User: A lysine near the C terminus of bacterial glutaredoxin 1 lies against the CDR3 loop of a designed nanobody. What does this site want from a binder?

Target: MKFIRMILGRLILAMDFLTGPKPVVREKREQDAIDALTANMALYQFKACPFCVKVRRQLRKHALNIELRDAQNNATFKAELTREGGRHKVPCLRIEKGPNDVKWLYESDDIISFLKTELKLS

Starting nanobody: EVQLVESGGGVVQPGGSLRLSCAASGFTIDDSRLYWYRQAAGIERELIAAILSFDFKGYVDSVKGRFTISRDNSENTMYLQMNSLRAEDTGLYYCARPTSGYGSFYDGDANIWGQGTLVTVSS

Computed backbone of the complex, before any changes:
Amino acid sequence: MKFIRMILGRLILAMDFLTGPKPVVREKREQDAIDALTANMALYQFKACPFCVKVRRQLRKHALNIELRDAQNNATFKAELTREGGRHKVPCLRIEKGPNDVKWLYESDDIISFLKTELKLS
Amino acid sequence: EVQLVESGGGVVQPGGSLRLSCAASGFTIDDSRLYWYRQAAGIERELIAAILSFDFKGYVDSVKGRFTISRDNSENTMYLQMNSLRAEDTGLYYCARPTSGYGSFYDGDANIWGQGTLVTVSS
Repeated sequence: MKFIRMILGRLILAMDFLTGPKPVVREKREQDAIDALTANMALYQFKACPFCVKVRRQLRKHALNIELRDAQNNATFKAELTREGGRHKVPCLRIEKGPNDVKWLYESDDIISFLKTELKLS
Repeated sequence: EVQLVESGGGVVQPGGSLRLSCAASGFTIDDSRLYWYRQAAGIERELIAAILSFDFKGYVDSVKGRFTISRDNSENTMYLQMNSLRAEDTGLYYCARPTSGYGSFYDGDANIWGQGTLVTVSS
């Protein structure tokens, strides 16, 4: 039911706003290293999706400056995810490895595990 | 014993190019996380480029678009192609391999380091 989904979405966002994790603070050169390693990444997501909130909270906790792309309301990002990623499913981390060489990583737990491994996060 | 040996440094004019090599021994570089750092006189080492698992690559803003990191698994060697060199690129260049799966990029024990190769950009 559309009305129930709207209420659940707003509740999810309210809980996320009220309980948001405090980001880690790093020395500038450590943060610059993290930023260099995440510069070619973007998270395709829906604002109120619980799995997207799960990933966004990890991005906030670890101070990862990864671009958020609205795949629900932005027609360009929706089309990119579906056509180039192959599935209209969120969250999805887009990682650009080079011209015409893009990895699309689905599933919130796989995204979180990947970021922790590659960025040496605990 | 794990070792990294840099080579290819030298003197070059501004706008010129150099290719640095980092020969690895004691481990295979296949799918390894490897880094390039540089150190200008009087400054601490700074990370400038990384090649990660699955050949994901990252660059700091000061070198992005001018430098390219790569690896050749058959030669067990990582490379840094440096184009459009500037005077501020002058420094000692190190390759590095992390000692653990997490932790600081700048703790002295966080990496196994090479000896470094000197790059001088001078008119």

Advisor: That is the target's Lys120, touched by binder Tyr102, Gly103, Ser104 and Phe105. CDR3 also reaches the target helix bearing Glu30 and Leu37, while CDR2 meets target Ile95, Lys97 and Glu118. Numbering runs sequentially along each chain, without an antibody scheme. Every structure and shift in binding described here is a prediction, not a measurement.

User: The first candidate makes the changes Tyr35Trp, Leu52Ile, Gly101Pro and Tyr102Gln. Leu52 rests on target Leu37 and Glu118, Tyr102 on Lys120 and Ser122, and the others graze Lys120. How does it fare?

Advisor: It comes out far behind in the prediction, with no reliable pose. Reshaped packing or a proline-stiffened loop may be responsible. The starting design remains the incumbent, the best so far.

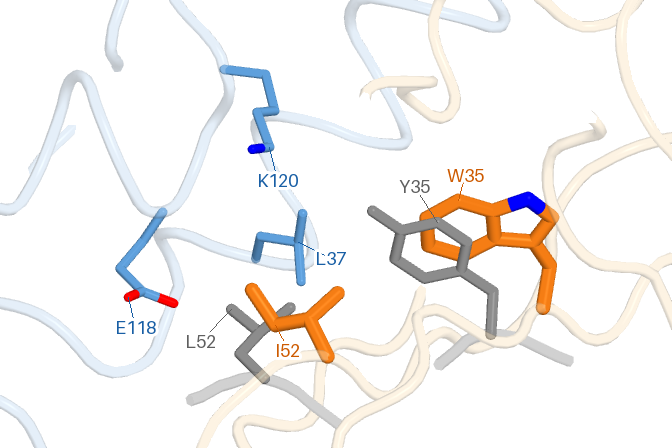
Leu52Ile and Tyr35Trp are shown near target Leu37, Glu118 and Lys120, with old side chains gray, new ones orange and target residues blue. Throughout, dashed lines are the polar contacts of just the one model drawn; the text follows the consensus of the predictions, so the two can differ.

User: What about Pro98Ala alone? The proline only brushes target Lys120.

Advisor: The modelled interaction is essentially unchanged, so the incumbent stays. Alanine brushes the same lysine, and added packing elsewhere may offset a lost hydrogen bond from binder Ser104.

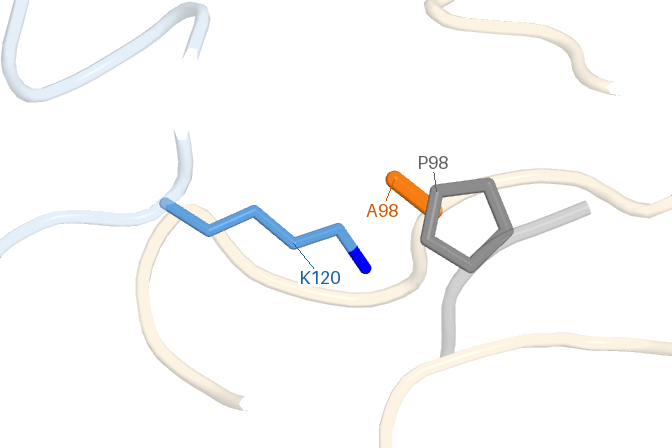
Pro98Ala is shown beside target Lys120.

User: And Gly101Asp, Gly103Leu, Phe105Leu and Ala110Gly? Gly103 bonds to the backbone of target Lys120, Phe105 lies against Ala33, Leu37 and Lys120, and the others make glancing contact.

Advisor: This candidate underperforms badly in silico and cannot be placed with confidence. Leucine may crowd the backbone at 103 or fill the aromatic ring's space poorly at 105.

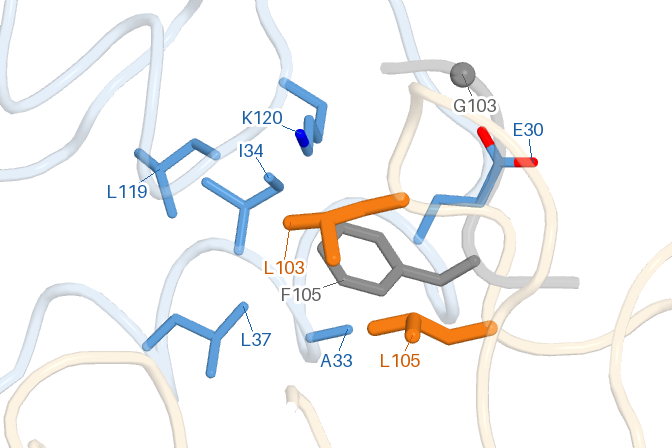
Phe105Leu and Gly103Leu appear with target Ala33, Leu37 and Lys120.

User: Take Leu52Asp, Gly58Phe, Tyr102Arg and Ala110Leu. Leu52 and Tyr102 have their original partners, Gly58 skims target Ala36 and Leu37, and Ala110 skims Lys120.

Advisor: The modelled interaction gets much weaker, and no dependable pose emerges. Charge repulsion is plausible, with aspartate near target Glu118 and arginine near Lys120.

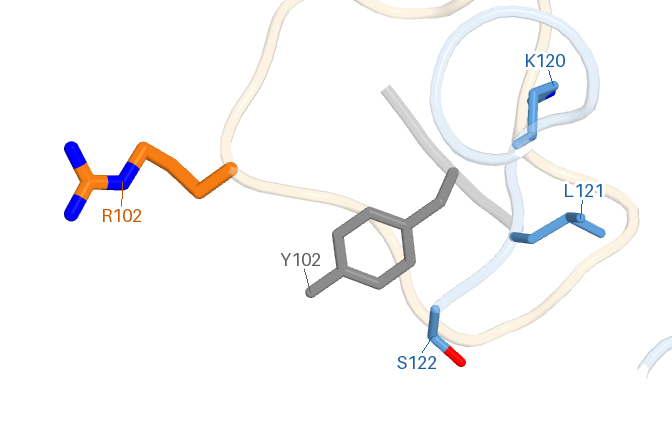
Tyr102Arg is laid onto the earlier pose beside target Lys120, Leu121 and Ser122.

User: How about Gly101Asp, Tyr106Phe, Gly108Asp and Ala110Gly? Gly101 grazes target Thr117 and Lys120, Tyr106 leans on Arg29 and Glu30, Gly108 has no steady partner, and Ala110 grazes Lys120.

Advisor: It comes out ahead in the prediction and becomes the incumbent. Asp101 settles against target Thr117, and the Gly110 backbone hydrogen-bonds to Lys120. Phe106 keeps the tyrosine's packing without its backbone bond to Glu30, while Asp108 still lacks a partner. A closer fit of CDR3 may explain the gain, though no single change can take the credit.

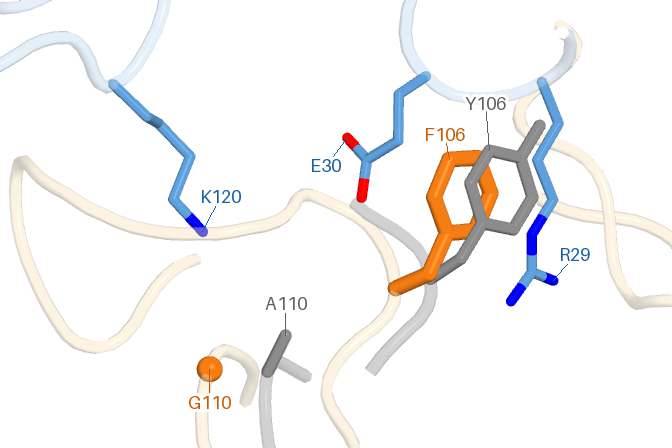
Tyr106Phe and Ala110Gly are shown with target Arg29, Glu30 and Lys120.

User: In CDR2, consider Leu52Tyr, Ser53Asp, Asp55Arg and Phe56Tyr. Leu52 touches target Leu37 and Glu118, Ser53 hydrogen-bonds to Glu118, Asp55 brushes Lys97, and Phe56 covers Ile95 and Lys97.

Advisor: In silico it underperforms by a wide margin, with no convincing pose. Asp53 is one suspect, since it replaces a hydrogen-bond donor with a negative charge facing the target's glutamate.

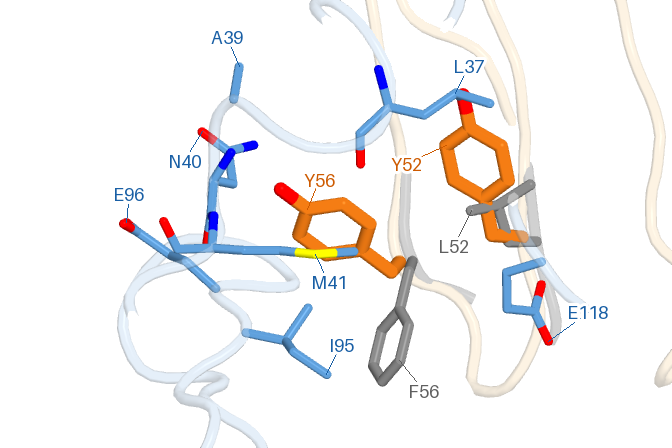
Phe56Tyr and Leu52Tyr are overlaid on the earlier pose near target Leu37, Ile95 and Glu118.

User: What of Phe56Leu, Gly58Phe, Tyr59His and Phe105Glu? Phe56 covers the same target strand, Gly58 and Tyr59 skim Ala36, and Phe105 now contacts Ala33, Ile34, Leu37, Leu119 and Lys120.

Advisor: The prediction puts it far behind and leaves its placement uncertain. Pushing glutamate into that largely hydrophobic patch is probably costly, although the other changes may contribute.

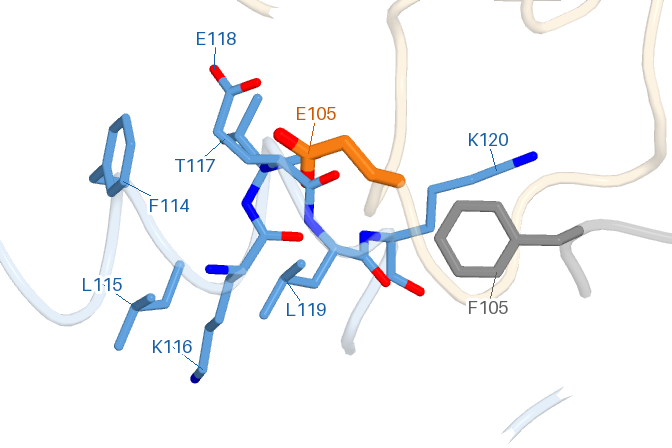
Phe105Glu is laid onto the earlier pose, with target Glu118, Leu119 and Lys120 among the residues drawn.

User: Suppose the changes are Ser53Met, Gly58Leu, Ser100Ile and Phe106Met. Ser53 bonds to target Glu118, Gly58 grazes Leu37, Ser100 grazes Lys120, and Phe106 rests on Arg29 and Glu30.

Advisor: The modelled interaction becomes far weaker, without a trustworthy pose. Methionine cannot supply serine's hydroxyl bond, and the added bulk at 58 and 100 may not fit.

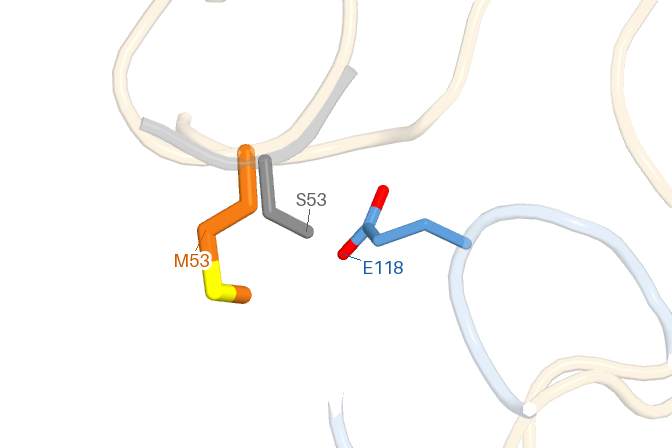
Ser53Met is superimposed on the earlier pose next to target Glu118.

User: Does Asp101Glu alone matter? The aspartate sits against target Thr117.

Advisor: It comes out about level in the prediction, and Asp101 stays. Glutamate trades that packing for light contact with target Lys116, Lys120 and Leu121, suggesting that this particular Thr117 contact is dispensable.

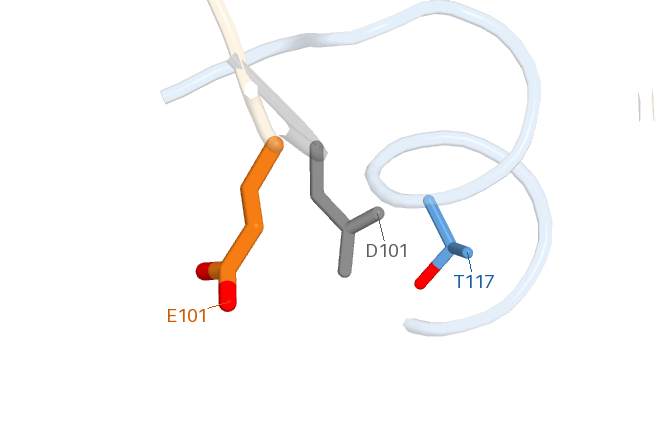
Asp101Glu is shown beside target Thr117.

User: And Phe56Ile, where the ring lies on target Ile95 and Lys97?

Advisor: The modelled interaction gets stronger, making this the new incumbent. Isoleucine keeps both partners and adds target Phe114. As the only change it earns the credit, probably because a compact, branched side chain fits this hydrophobic surface better than a flat ring.

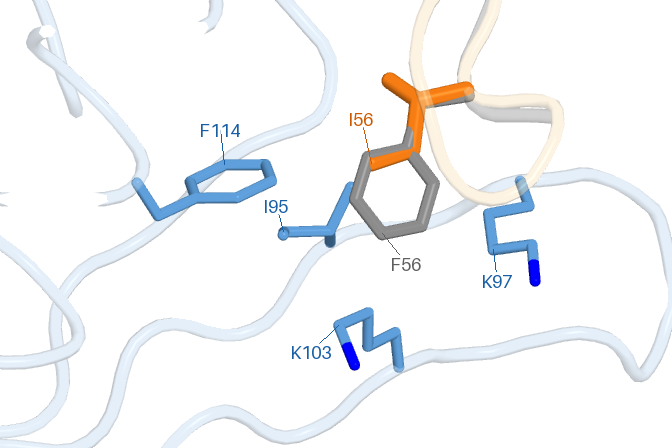
Phe56Ile appears among target Ile95, Lys97, Lys103 and Phe114.

User: What happens with Leu52Phe, Phe54Gln, Ser100Tyr and Phe106Tyr? Leu52 meets target Leu37 and Glu118, while Phe54 rests on Lys103 and Phe114 and bonds to Lys97. Ser100 and Phe106 sit as before.

Advisor: It underperforms heavily in silico, and no clear pose forms. Tyrosine at 106 is tolerated in the starting design, so lost aromatic packing at 54 or crowding at 52 or 100 seems likelier.

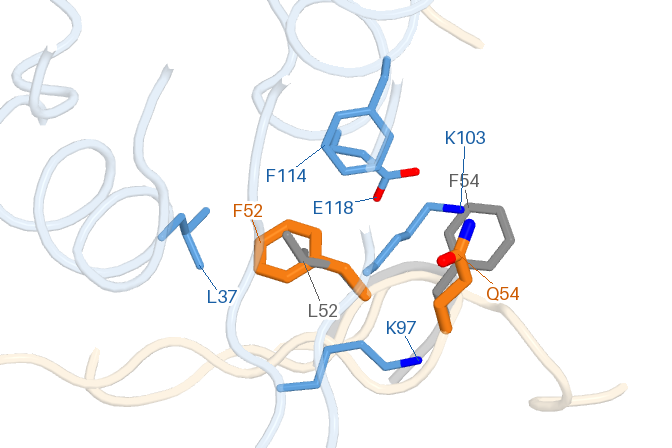
Leu52Phe and Phe54Gln are overlaid on the earlier pose near target Leu37, Lys97, Phe114 and Glu118.

User: Consider Arg33His, Ser100Arg, Gly103Leu and Phe106Tyr. Binder Arg33 bonds to the backbone of target Thr117 and leans on Glu118. Ser100 and Gly103 meet Lys120, and Phe106 meets Arg29 and Glu30.

Advisor: This one falls far behind in the prediction, with no credible placement. Histidine may lack arginine's reach, Arg100 could repel target Lys120, and leucine again replaces the close-fitting Gly103.

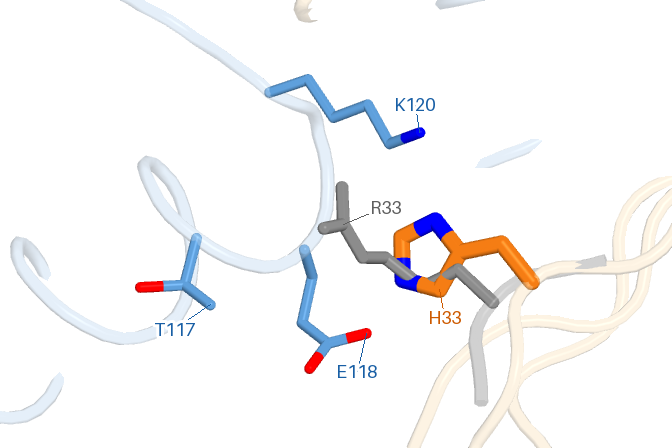
Arg33His is shown with target Thr117, Glu118 and Lys120.

User: How do Ile56Phe, Gly103Leu, Phe105Leu and Phe106Tyr do? Ile56 touches target Ile95, Lys97 and Phe114, Gly103 bonds to Lys120, Phe105 covers the Leu37 patch, and Phe106 lies on Arg29 and Glu30.

Advisor: They leave the modelled interaction much weaker and the pose unresolved. Two changes merely restore starting residues, which points toward the leucines without distinguishing between them.

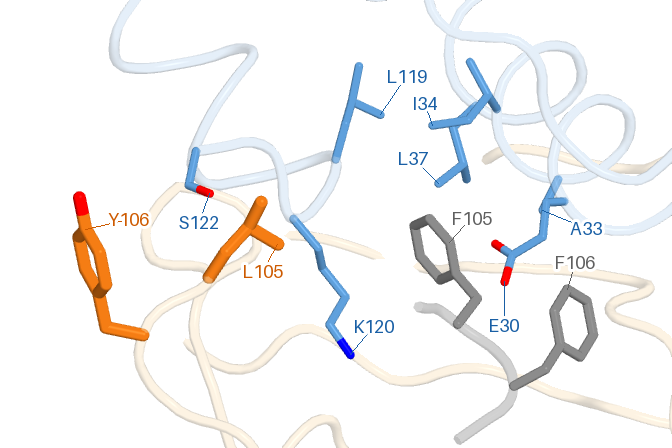
Phe105Leu and Phe106Tyr are laid onto the earlier pose near target Glu30, Leu37 and Lys120.

User: What about Ile29Leu, Asp31Gly, Gly58Ala and Pro98Ala? Binder Ile29 and Asp31 lack steady partners, Gly58 skims target Ala36 and Leu37, and Pro98 now presses on Lys120.

Advisor: This candidate outperforms the incumbent in silico and replaces it. Ala58 rests against target Leu37, Ala98 only brushes Lys120, and the CDR1 pair still make no steady contact. Backbone bonds form from binder Lys57 to target Lys97 and from binder Asp101 to target Ser122, while binder Tyr102, Ser104 and Phe105 give up some contacts. The methyl group at 58 may fill a small gap, but its effect is not isolated.

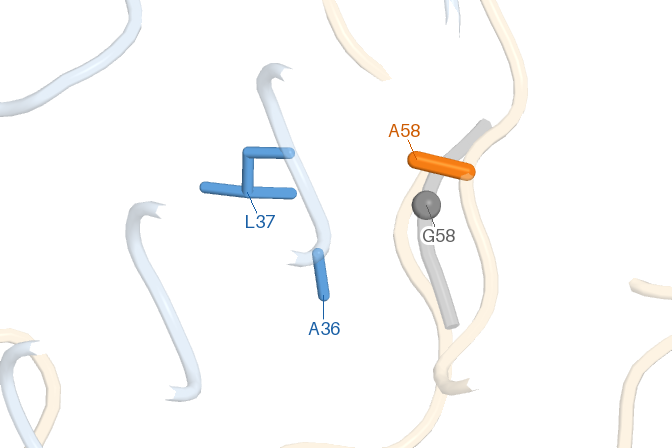
Gly58Ala is shown beside target Ala36 and Leu37.

User: On this background, what do Ile56Phe, Gly103Leu, Phe105Leu and Phe106Tyr do? Ile56 keeps its partners, Gly103 now just grazes target Lys120, Phe105 touches Leu37, Leu119 and Lys120, and Phe106 also reaches Ala33.

Advisor: The set again comes out far behind in the prediction, lacking a reliable pose. Gly103 has no hydrogen bond to lose here, so crowding or the missing ring at 105 is a likelier cause.

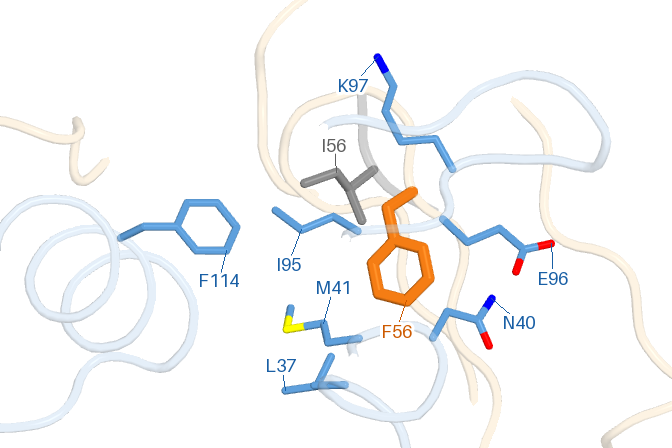
Ile56Phe appears with target Ile95, Lys97 and Phe114.

User: And Thr99Val, Asp101Asn, Phe105Leu and Phe106Asp? Thr99 brushes target Lys120, Asp101 touches Thr117 and bonds to Leu121 and Ser122, and both rings sit as just described.

Advisor: The modelled interaction gets far weaker. Val99, Leu105 and Asp106 have no steady partners, and Asn101 merely grazes target Lys120. Hydrogen bonds from binder Arg45, Lys57 and Ser104 also vanish. Removing both rings probably loosens CDR3 from the target helix.

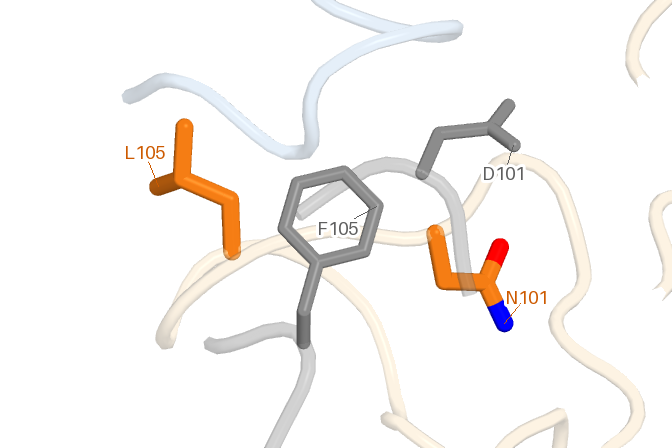
Phe105Leu and Asp101Asn are shown with the old binder laid onto the new pose and no target residue close enough to draw.

User: What does Ser53Thr do? The serine bonds to target Glu118 through both backbone and side chain.

Advisor: It performs about the same in silico, so Ser53 stays. Threonine keeps those bonds and adds packing against Glu118, suggesting that the shared hydroxyl matters more than the extra methyl.

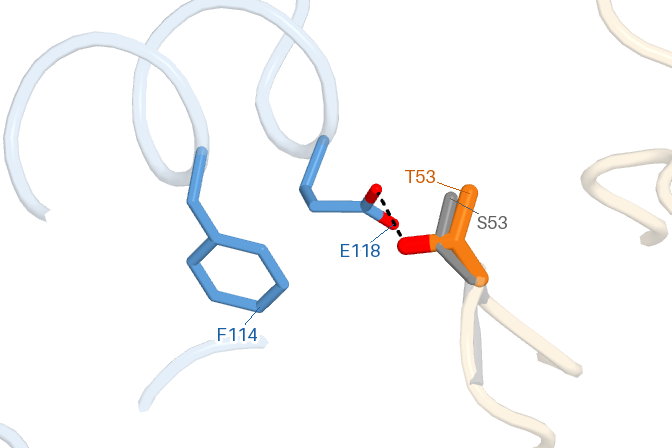
Ser53Thr is shown near target Phe114 and Glu118.

User: Which design is best overall?

Advisor: The incumbent carrying Ile29Leu, Asp31Gly, Phe56Ile, Gly58Ala, Pro98Ala, Gly101Asp, Tyr106Phe, Gly108Asp and Ala110Gly, which comes out far ahead of the start in the prediction.

Its sequence: EVQLVESGGGVVQPGGSLRLSCAASGFTLDGSRLYWYRQAAGIERELIAAILSFDIKAYVDSVKGRFTISRDNSENTMYLQMNSLRAEDTGLYYCARATSDYGSFFDDDGNIWGQGTLVTVSS

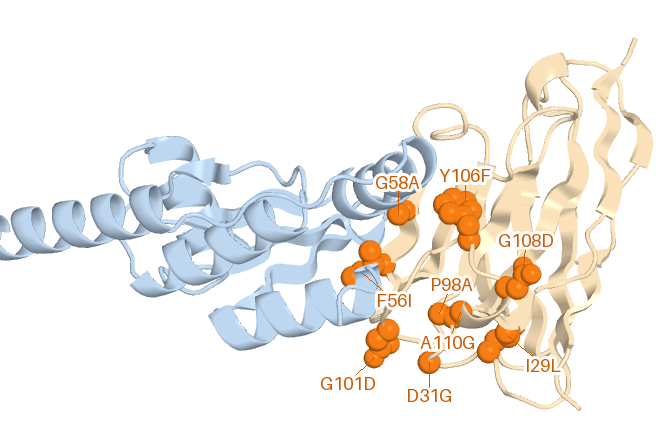
The whole final complex shows the target in pale blue and the binder in pale orange, with side chains that differ from the start as orange spheres.

User: So what does this target want?

Advisor: The predictions favor closely fitted hydrophobic packing bordered by hydrogen bonds. In CDR2, that means Leu52 and a small Ala58 against target Leu37, Phe54 against target Phe114, and serine or threonine at 53 for target Glu118. Isoleucine at 56, against target Ile95, Lys97 and Phe114, is the only gain traced to one change.

In CDR3, they favor Phe105 on target Leu37, Leu119 and Lys120, an aromatic ring at 106 against target Arg29 and Glu30, and glycine at 103. Either acidic residue serves at 101. Binder Ser100, Gly110 and Asn111 hydrogen-bond to target Lys120, while binder Arg33 in CDR1 reaches the backbone of target Thr117.

They disfavor replacing Leu52 or Phe105, adding bulk at 58, 100 or 103, and placing acids opposite target Glu118. Those cautions are inferences, since each comes from candidates with several changes at once.